Mutating a minibinder against lysin

The binder covers a surface of lysin made mostly of loops, where a tryptophan and a tyrosine lie among positively charged arginines and exposed backbone groups. The binder itself is a helical miniprotein of 64 residues.

Target sequence: MMIFDHMTVHASATPPSLDIGADWIRAEHLKRGWSDIGYHFVIKRDGMLEPGRPLSRTGAHVYGHNRKNLGVCLVGGVDEDGNPENNFTEAQFEALRVFISDQCGIYGIPLNNIKGHRDWSPDLNADGKISPNEYIKACPCFDVQEWLRGL

Starting binder sequence: QDYEALIGEASSREELEERARILLMKDRSLGRRLVDKNRRFLPGYTEDDIDDFLDENLQYYADQ

Modelled complex:
């Protein structure tokens, strides 16, 4: 029933010491005013796949591009000082590989339509300042298409 | 800050979205009141569809 033609990979922007899952992220999104977690799925640091936002709902994970866009979040993506870092575990990358294979099989999502969050953002040039948008330029802290090609 | 002035009939879907973004930064309930006054731009929306609309417009300023 639900049709997805894109998938977007995100990071939770949490350090390795904050080893959380879908319930934690849901609580944070509710606190910020969302109606539910914005991602459809979460992959915990141990590689466990957890459901998030129901697949019957449009995601809330890429402004302007949420329709037909399956959202998956890997827990991690900053170091202990809050700087962007590819620090996902081997278990998480293996879970992501399996997840992508499964979802592409279900929905027929073209591999070229699997993107990282940063791959959607038009660059807010020199005045696209520091603070609120900086993680969007890094998220999910690795090149998803390049990673896919190396599988 | 006159948020009550923004809670009224918008002239277009685009203006509805612009006003929603401003109100949602303050309080989700203000965004909901705006939507309730402007249901004509959201035909057939279920409660979940309204929540998805509000969530997307809340994202405009949010950074994850």
């Amino acid at each position: 029933m639900m049709i997805f033609d894109h998938m977007t990979v995100h990071a939770s922007a949490t350090p390795p010491s904050l080893d959380i899952g879908a319930d934690w992220i849901r609580a944070e999104h509710l606190k910020r005013g969302w109606s539910d977690i914005g991602y459809h799925f979460v992959i915990k640091r141990d590689g466990m796949l957890e459901p998030g936002r129901p697949l019957s709902r449009t995601g809330a994970h890429v402004y302007g591009h949420n329709r037909k866009n399956l959202g998956v979040c890997l827990v991690g993506g900053v170091d202990e000082d809050g700087n962007p870092e590819n620090n996902f575990t081997e278990a998480q990358f293996e879970a992501l590989r399996v997840f992508i294979s499964d979802q592409c099989g279900i929905y027929g999502i073209p591999l070229n339509n699997i993107k990282g969050h940063r791959d959607w953002s038009p660059d807010l040039n020199a005045d696209g300042k520091i603070s609120p948008n900086e993680y969007i330029k890094a998220c999910p802290c690795f090149d998803v298409q390049e990673w896919l090609r190396g599988l | 800050q006159d948020y009550e002035a923004l809670i009224g009939e918008a002239s277009s879907r685009e203006e509805l979205e612009e006003r929603a973004r401003i109100l949602l930064m303050k309080d989700r309930s203000l965004g909901r009141r705006l939507v309730d006054k402007n249901r004509r731009f959201l035909p057939g929306y279920t409660e979940d569809d309204i929540d998805d609309f509000l969530d997307e417009n809340l994202q405009y300023y949010a950074d994850q």

At the start, the binder's third helix supplies most of the contacts, reaching target Trp34 and Ser35, Arg53 and Arg57, and the loop around Tyr63. Binder Arg21 and Arg28 join in from the first and second helices. All structures and binding effects here are computed rather than measured. Each candidate is made from, and compared with, the best design so far, called the parent sequence.

1. The first candidate carries N57Q, L58A and A62D in the third helix. Binder Leu58 rests on target Gly33 and Trp34, while Asn57 only grazes target Tyr63 and Ala62 only grazes target Trp34. Predicted binding is improved, and all three mutations enter the parent sequence. Gln57 now hydrogen-bonds to target Tyr63 and Asp62 forms a salt bridge with target Arg32, though Ala58 scarcely reaches the tryptophan. The new polar bonds may outweigh the lost packing, but the three effects cannot be separated.

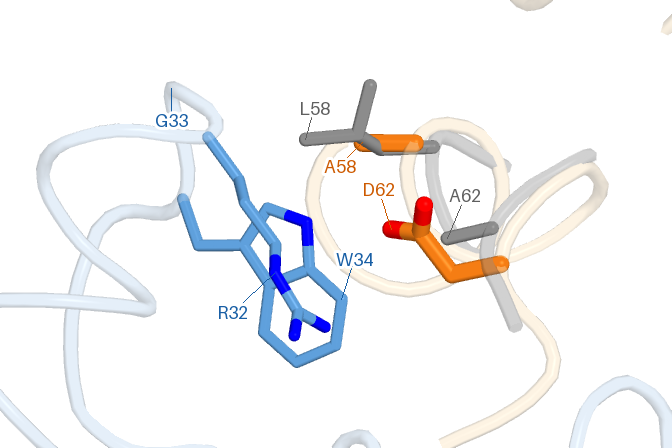
A62D and L58A beside target Arg32, Gly33 and Trp34, with old side chains in gray, new ones in orange and target residues in blue. Throughout, dashed lines are the polar contacts of just the one model drawn; a bond that most other predictions lack is treated as absent in the text.

2. D55L, Q57I and D63L make three polar positions hydrophobic. Binder Asp55 lies against target Trp34 and Ser35, hydrogen-bonds to that serine's side chain and backbone, and forms salt bridges with target Arg53 and Arg57. Gln57 bonds to target Tyr63, and Asp63 touches target Ile136. The candidate comes out far behind in the prediction, with no reliable placement on lysin. Losing the polar network of Asp55 is a plausible cause, though it is not isolated here.

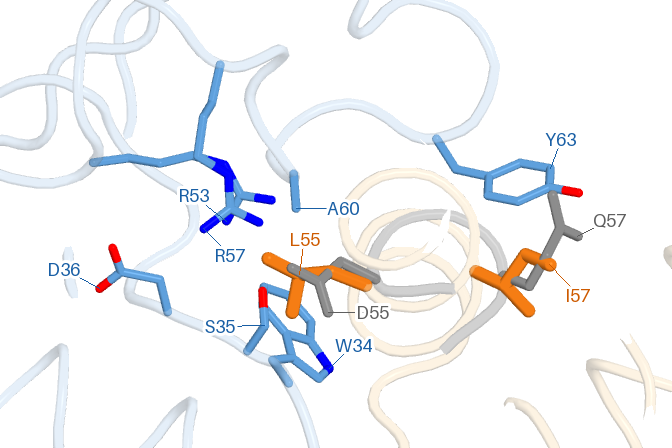
D55L and Q57I laid onto the parent's pose, near target Ser35, Arg53, Arg57 and Tyr63.

3. E56M comes with Q57N, which restores the starting residue. Binder Glu56 contacts target Tyr63 and hydrogen-bonds to target Asn66 and the Gly64 backbone, while binder Gln57 bonds to the same tyrosine. Predicted binding is much weaker, and the bound arrangement becomes uncertain. Methionine is a poor hydrogen-bond acceptor, so it probably cannot hold this loop, and shortening residue 57 may add to the cost.

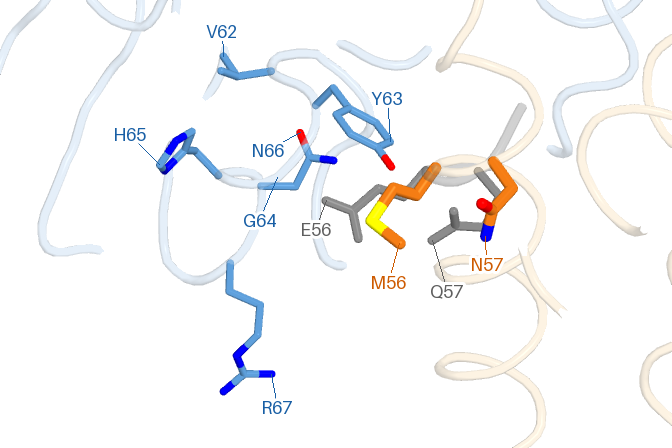
E56M and Q57N alongside target residues Val62 to Arg67.

4. Next are D55Y, Q59V and D62Q. Binder Asp55 and Asp62 pair with target arginines, while Gln59 nestles among target Trp34, Ala60, His61 and Tyr63 and bonds to Asn66. The combination is predicted to be strongly deleterious. No dependable complex emerges, perhaps because two negative charges disappear from opposite a positive surface.

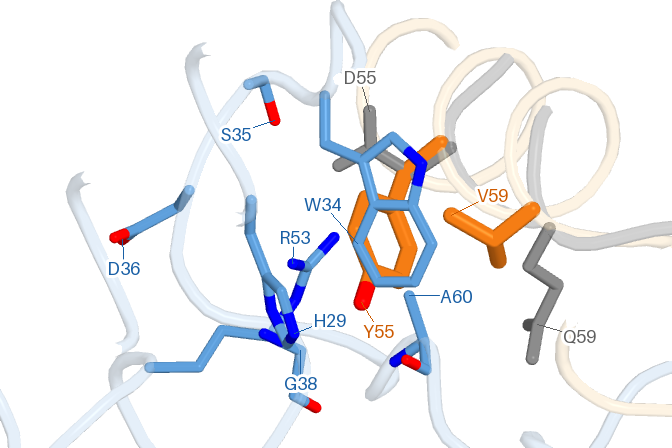
D55Y and Q59V overlaid on the parent's pose, with target Trp34, Ser35, Arg53 and Ala60.

5. This candidate combines D51L, E56D and Q59Y. Binder Asp51, also in the third helix, leans on target Ser35, and binder Glu56 and Gln59 both engage target Tyr63 and Asn66. Predicted binding is sharply reduced, leaving no trustworthy contacts to read. Aspartate may be too short to reproduce the bonds of Glu56, and a tyrosine at position 59 may crowd the interface.

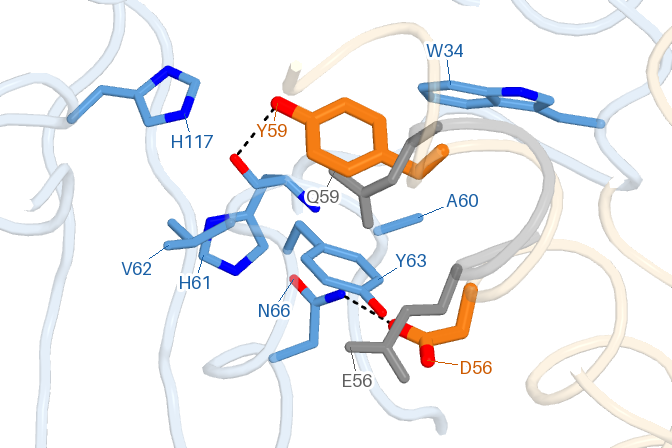
Q59Y and E56D among target Trp34, His61, Tyr63 and Asn66.

6. D51Q, D52L and E56N replace three acidic residues. Binder Asp51 touches target Ser35, Asp52 pairs with target Arg53 and Arg57 and bonds to the Thr58 backbone, and Glu56 bonds to target Gly64 and Asn66. The modelled interface deteriorates greatly. Asn56 keeps both hydrogen bonds and Gln51 makes only faint contact. Leu52 lies on target Thr58 and Arg67 without salt bridges, and binder Asp55 loses its bridge to target Arg57. Poorer charge complementarity is the likely explanation.

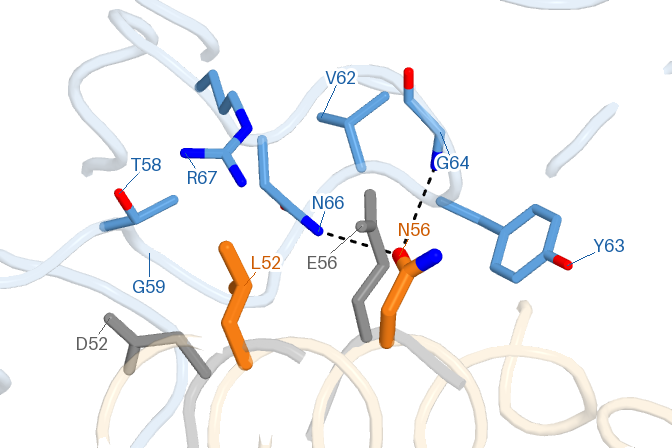
E56N and D52L with target Thr58, Gly64, Asn66 and Arg67.

7. R28D reverses a charge in the second helix, where binder Arg28 hydrogen-bonds to the backbone of target Gly33 and rests against Ser35. The candidate comes out far behind in the prediction and cannot be placed with confidence. Arginine can donate a hydrogen bond to a backbone carbonyl, whereas aspartate lacks both the donor and the reach, which probably explains the loss.

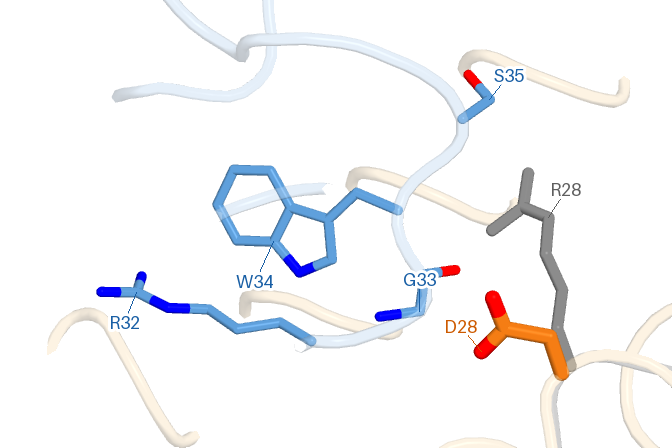
R28D superimposed on the parent's pose, beside target Arg32, Gly33, Trp34 and Ser35.

8. D55Q and Q57V alter the binder aspartate that links target Ser35, Arg53 and Arg57, and the glutamine bonded to target Tyr63. Predicted binding is far weaker, with no well-defined docking. Glutamine can still hydrogen-bond but has no charge, suggesting that polarity alone is insufficient at position 55, although the valine may share the blame.

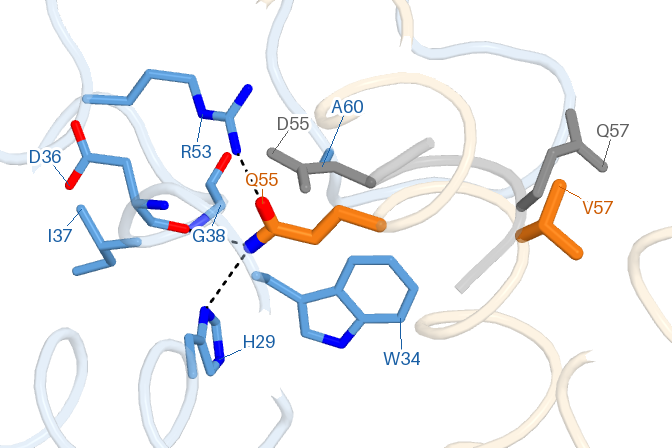
D55Q and Q57V with target Trp34, Asp36, Arg53 and Ala60.

9. Q59G removes the binder side chain that sits among target Trp34, Ala60, His61 and Tyr63 and bonds to Asn66. The mutation is predicted to be beneficial and joins the parent sequence. Gly59 merely brushes the two aromatic residues, but binder Ala58 now packs against target Trp34, and binder Asp63 trades its contact with target Ile136 for a hydrogen bond to target His117. Glycine usually destabilizes a helix, yet here the freed space may let neighbouring residues settle more favorably.

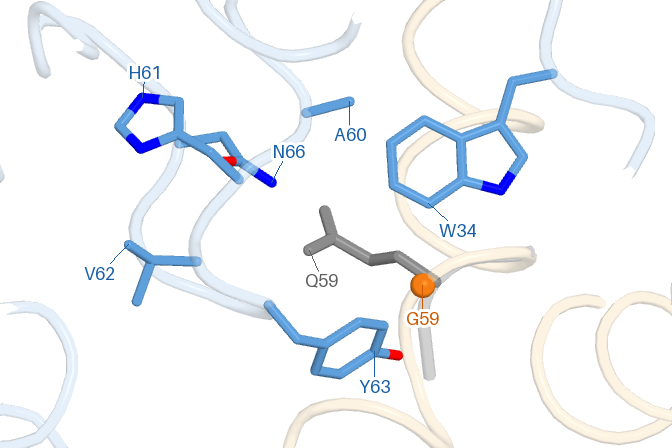
Q59G amid target Trp34, Ala60, His61, Tyr63 and Asn66.

10. D51L changes the binder residue resting on target Ser35, and E56Q neutralizes the one bonded to target Gly64 and Asn66. Together they greatly reduce predicted binding. Leu51 still touches the serine, but Gln56 only lies against Asn66, without either hydrogen bond. Binder Asp52 and Gln57 also lose packing with target Thr58 and Tyr63, respectively. Since glutamine closely matches glutamate in shape, the carboxylate may be what this loop needs, though D51L could contribute too.

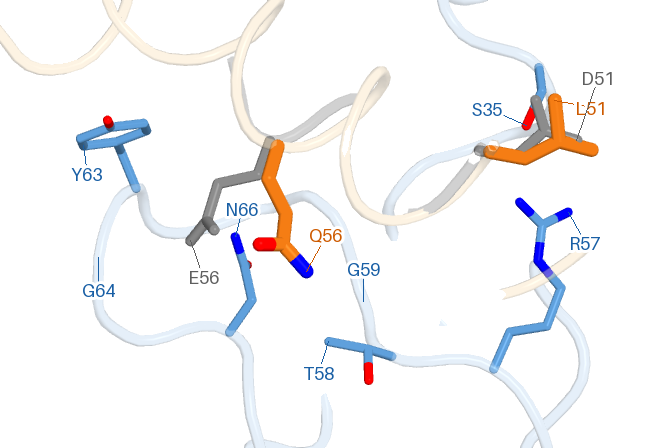
E56Q and D51L near target Ser35, Tyr63, Gly64 and Asn66.

11. E56Y alone puts an aromatic ring in place of the binder glutamate that contacts target Tyr63, Gly64 and Asn66. Predicted binding is much weaker, and the binder's position is unresolved. This isolates position 56 as sensitive, probably because the loop suits a flexible hydrogen-bond acceptor with glutamate's length and charge.

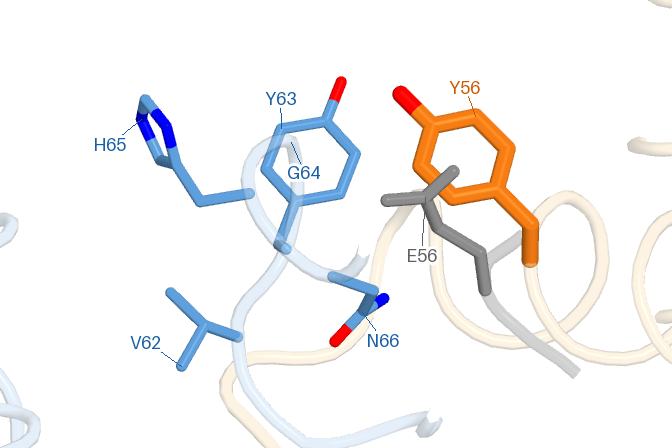
E56Y beside the target loop from Val62 to Asn66.

12. E17A and Y60F both concern target Tyr63, which binder Glu17 skims from the first helix and binder Tyr60 packs against from the third. Predicted binding is essentially unchanged, so the parent sequence stays. Phe60 preserves the packing and Ala17 remains marginal, suggesting that neither the hydroxyl at 60 nor the charge at 17 contributes much.

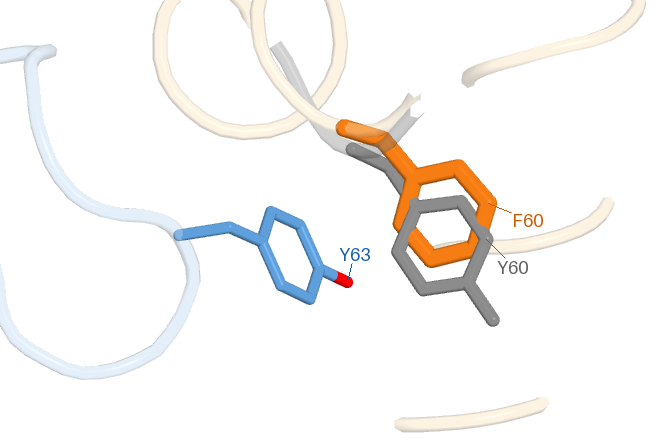
Y60F next to target Tyr63.

13. D55F alone replaces the binder aspartate that touches target Trp34 and bonds to Ser35, Arg53 and Arg57. It is predicted to be highly deleterious, and no credible bound structure results. Phenylalanine adds bulk and supplies neither the hydrogen bonds nor the charge. As with the leucine, tyrosine and glutamine candidates, the inference is that this site prefers a small acid.

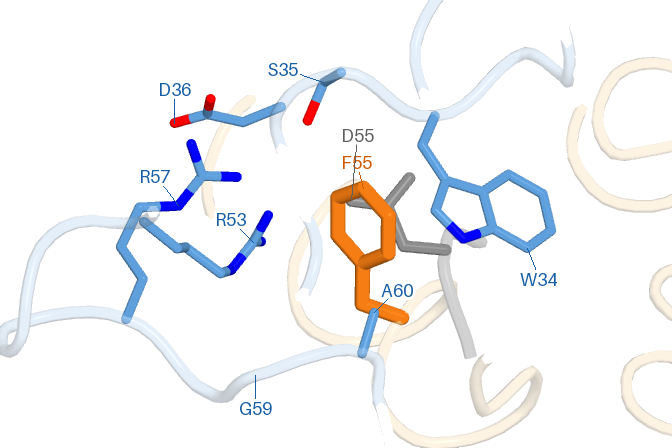
D55F among target Trp34, Ser35, Arg53 and Arg57.

14. Y60E exchanges the binder ring lying against target Tyr63 for a carboxylate. In the prediction, this candidate falls far behind and finds no settled position. Given that phenylalanine is tolerated, ring packing is probably what position 60 provides, and negative charge is evidently no substitute.

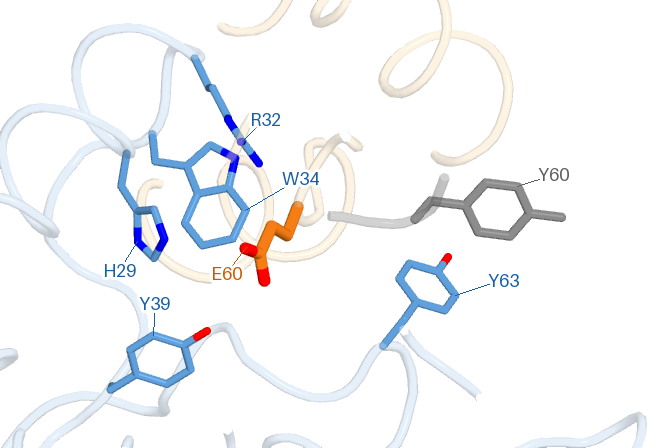
Y60E laid onto the parent's pose, with target Arg32, Trp34 and Tyr63.

15. K26G and D48M lie in the first and third helices. Binder Lys26 has no consistent target contact, and Asp48 only just reaches target Arg57. Predicted binding is stronger, and both mutations pass into the parent sequence. The new residues are as peripheral as the old. Elsewhere, binder Arg28 gains packing with target Trp34, and Ala58 with target Gly33. Binder Asp51 stops packing against target Ser35, and Asp52 keeps its salt bridges but loses its packing against target Arg57 and its bond to Thr58. These mixed shifts do not clearly explain the gain.

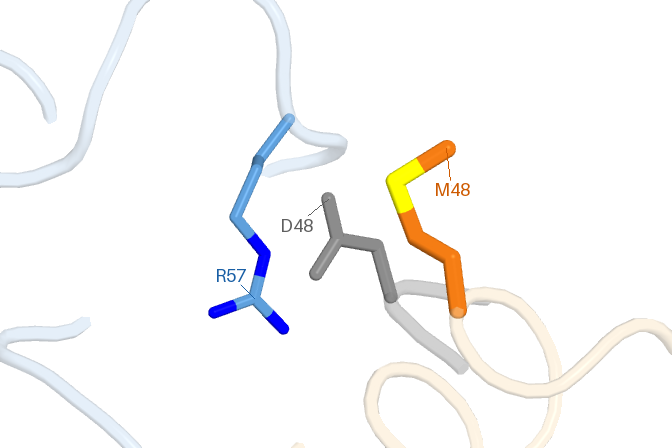
D48M beside target Arg57.

16. D63G strips the side chain from binder Asp63, near the end of the third helix, which now lies against target Tyr63 and hydrogen-bonds to its backbone and to target His117. The modelled interface deteriorates. Gly63 bonds to the histidine through its own backbone but no longer holds the tyrosine, which likely accounts for the decline.

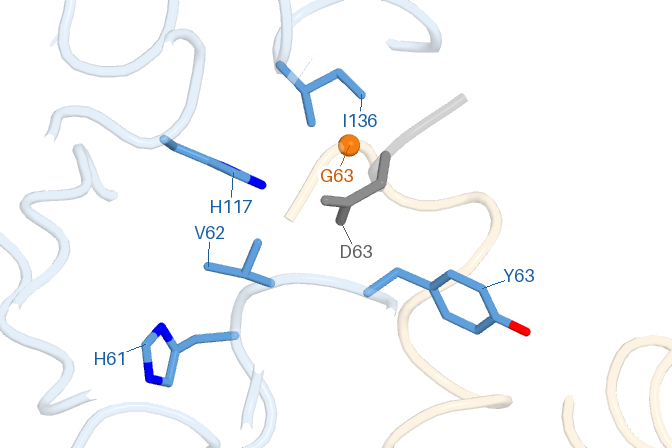
D63G with target His61, Tyr63, His117 and Ile136.

17. D62F and D63N replace the binder aspartate paired with target Arg32 and its neighbour bonded to target Tyr63 and His117. Predicted binding is reduced. Phe62 rests on target Arg32 and Trp34, while Asn63 touches target His61 and Val62 and hydrogen-bonds to Ala60, Tyr63 and His117. These contacts apparently fail to compensate for the lost salt bridge and negative charges, though neither mutation can be singled out.

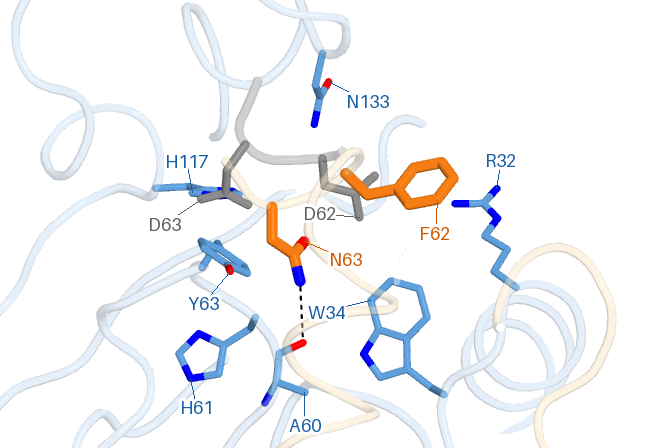
D63N and D62F near target Arg32, Trp34, Tyr63 and His117.

18. E17N changes a binder residue at the fringe of target Tyr63, and E56V replaces the glutamate bonded to target Gly64 and Asn66. The pair comes out far behind in the prediction, without a reliable binding geometry. Valine is the likelier cause, since its side chain cannot hydrogen-bond and position 17 tolerates alanine in an earlier candidate.

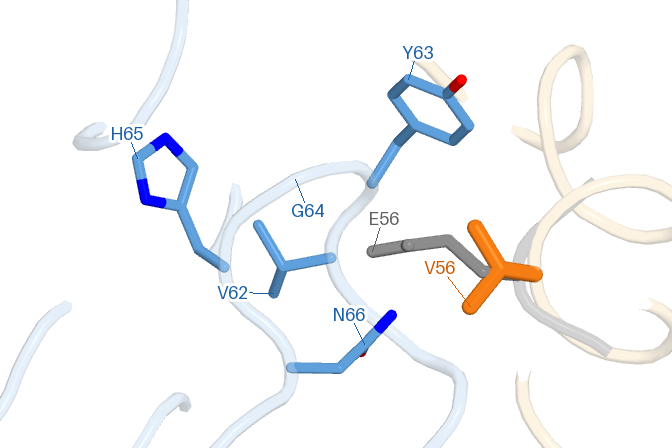
E56V overlaid on the parent's pose, beside target Tyr63, Gly64 and Asn66.

The best design is candidate 15, which carries K26G, D48M, N57Q, L58A, Q59G and A62D. Its predicted binding is far stronger than that of the starting design, and its interface is modelled with confidence.

Final binder sequence: QDYEALIGEASSREELEERARILLMGDRSLGRRLVDKNRRFLPGYTEMDIDDFLDEQAGYYDDQ

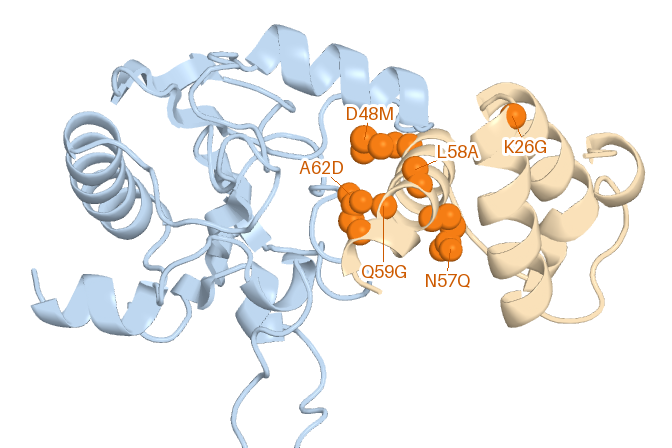
The whole final complex, with lysin in pale blue, the binder in pale orange and side chains that differ from the start as orange spheres.

On this surface of lysin, the predictions favor a helix with precisely placed acids. Binder Asp52 and Asp55 meet target Arg53 and Arg57, with Asp55 also securing target Ser35, while binder Glu56 holds target Gly64 and Asn66. Further along, binder Asp62 pairs with target Arg32, and binder Asp63 bonds to target Tyr63 and His117. Single mutations support the roles of positions 55, 56 and 63, whereas the evidence for 52 and 62 comes from combinations.

Around these acids, the predictions favor arginine at binder position 28 for the target Gly33 backbone, and tyrosine or phenylalanine at 60 against target Tyr63, which also hydrogen-bonds to binder Arg21 and Gln57. Small residues appear to suit the space beside target Trp34: glycine outperforms glutamine at 59, and the best design has alanine at 58. The predictions disfavor uncharged or bulky replacements at 55 and 56, acids at 28 or 60, and removal of the side chain at 63. Extra contacts do not by themselves mean stronger predicted binding, particularly when they come at the price of a salt bridge.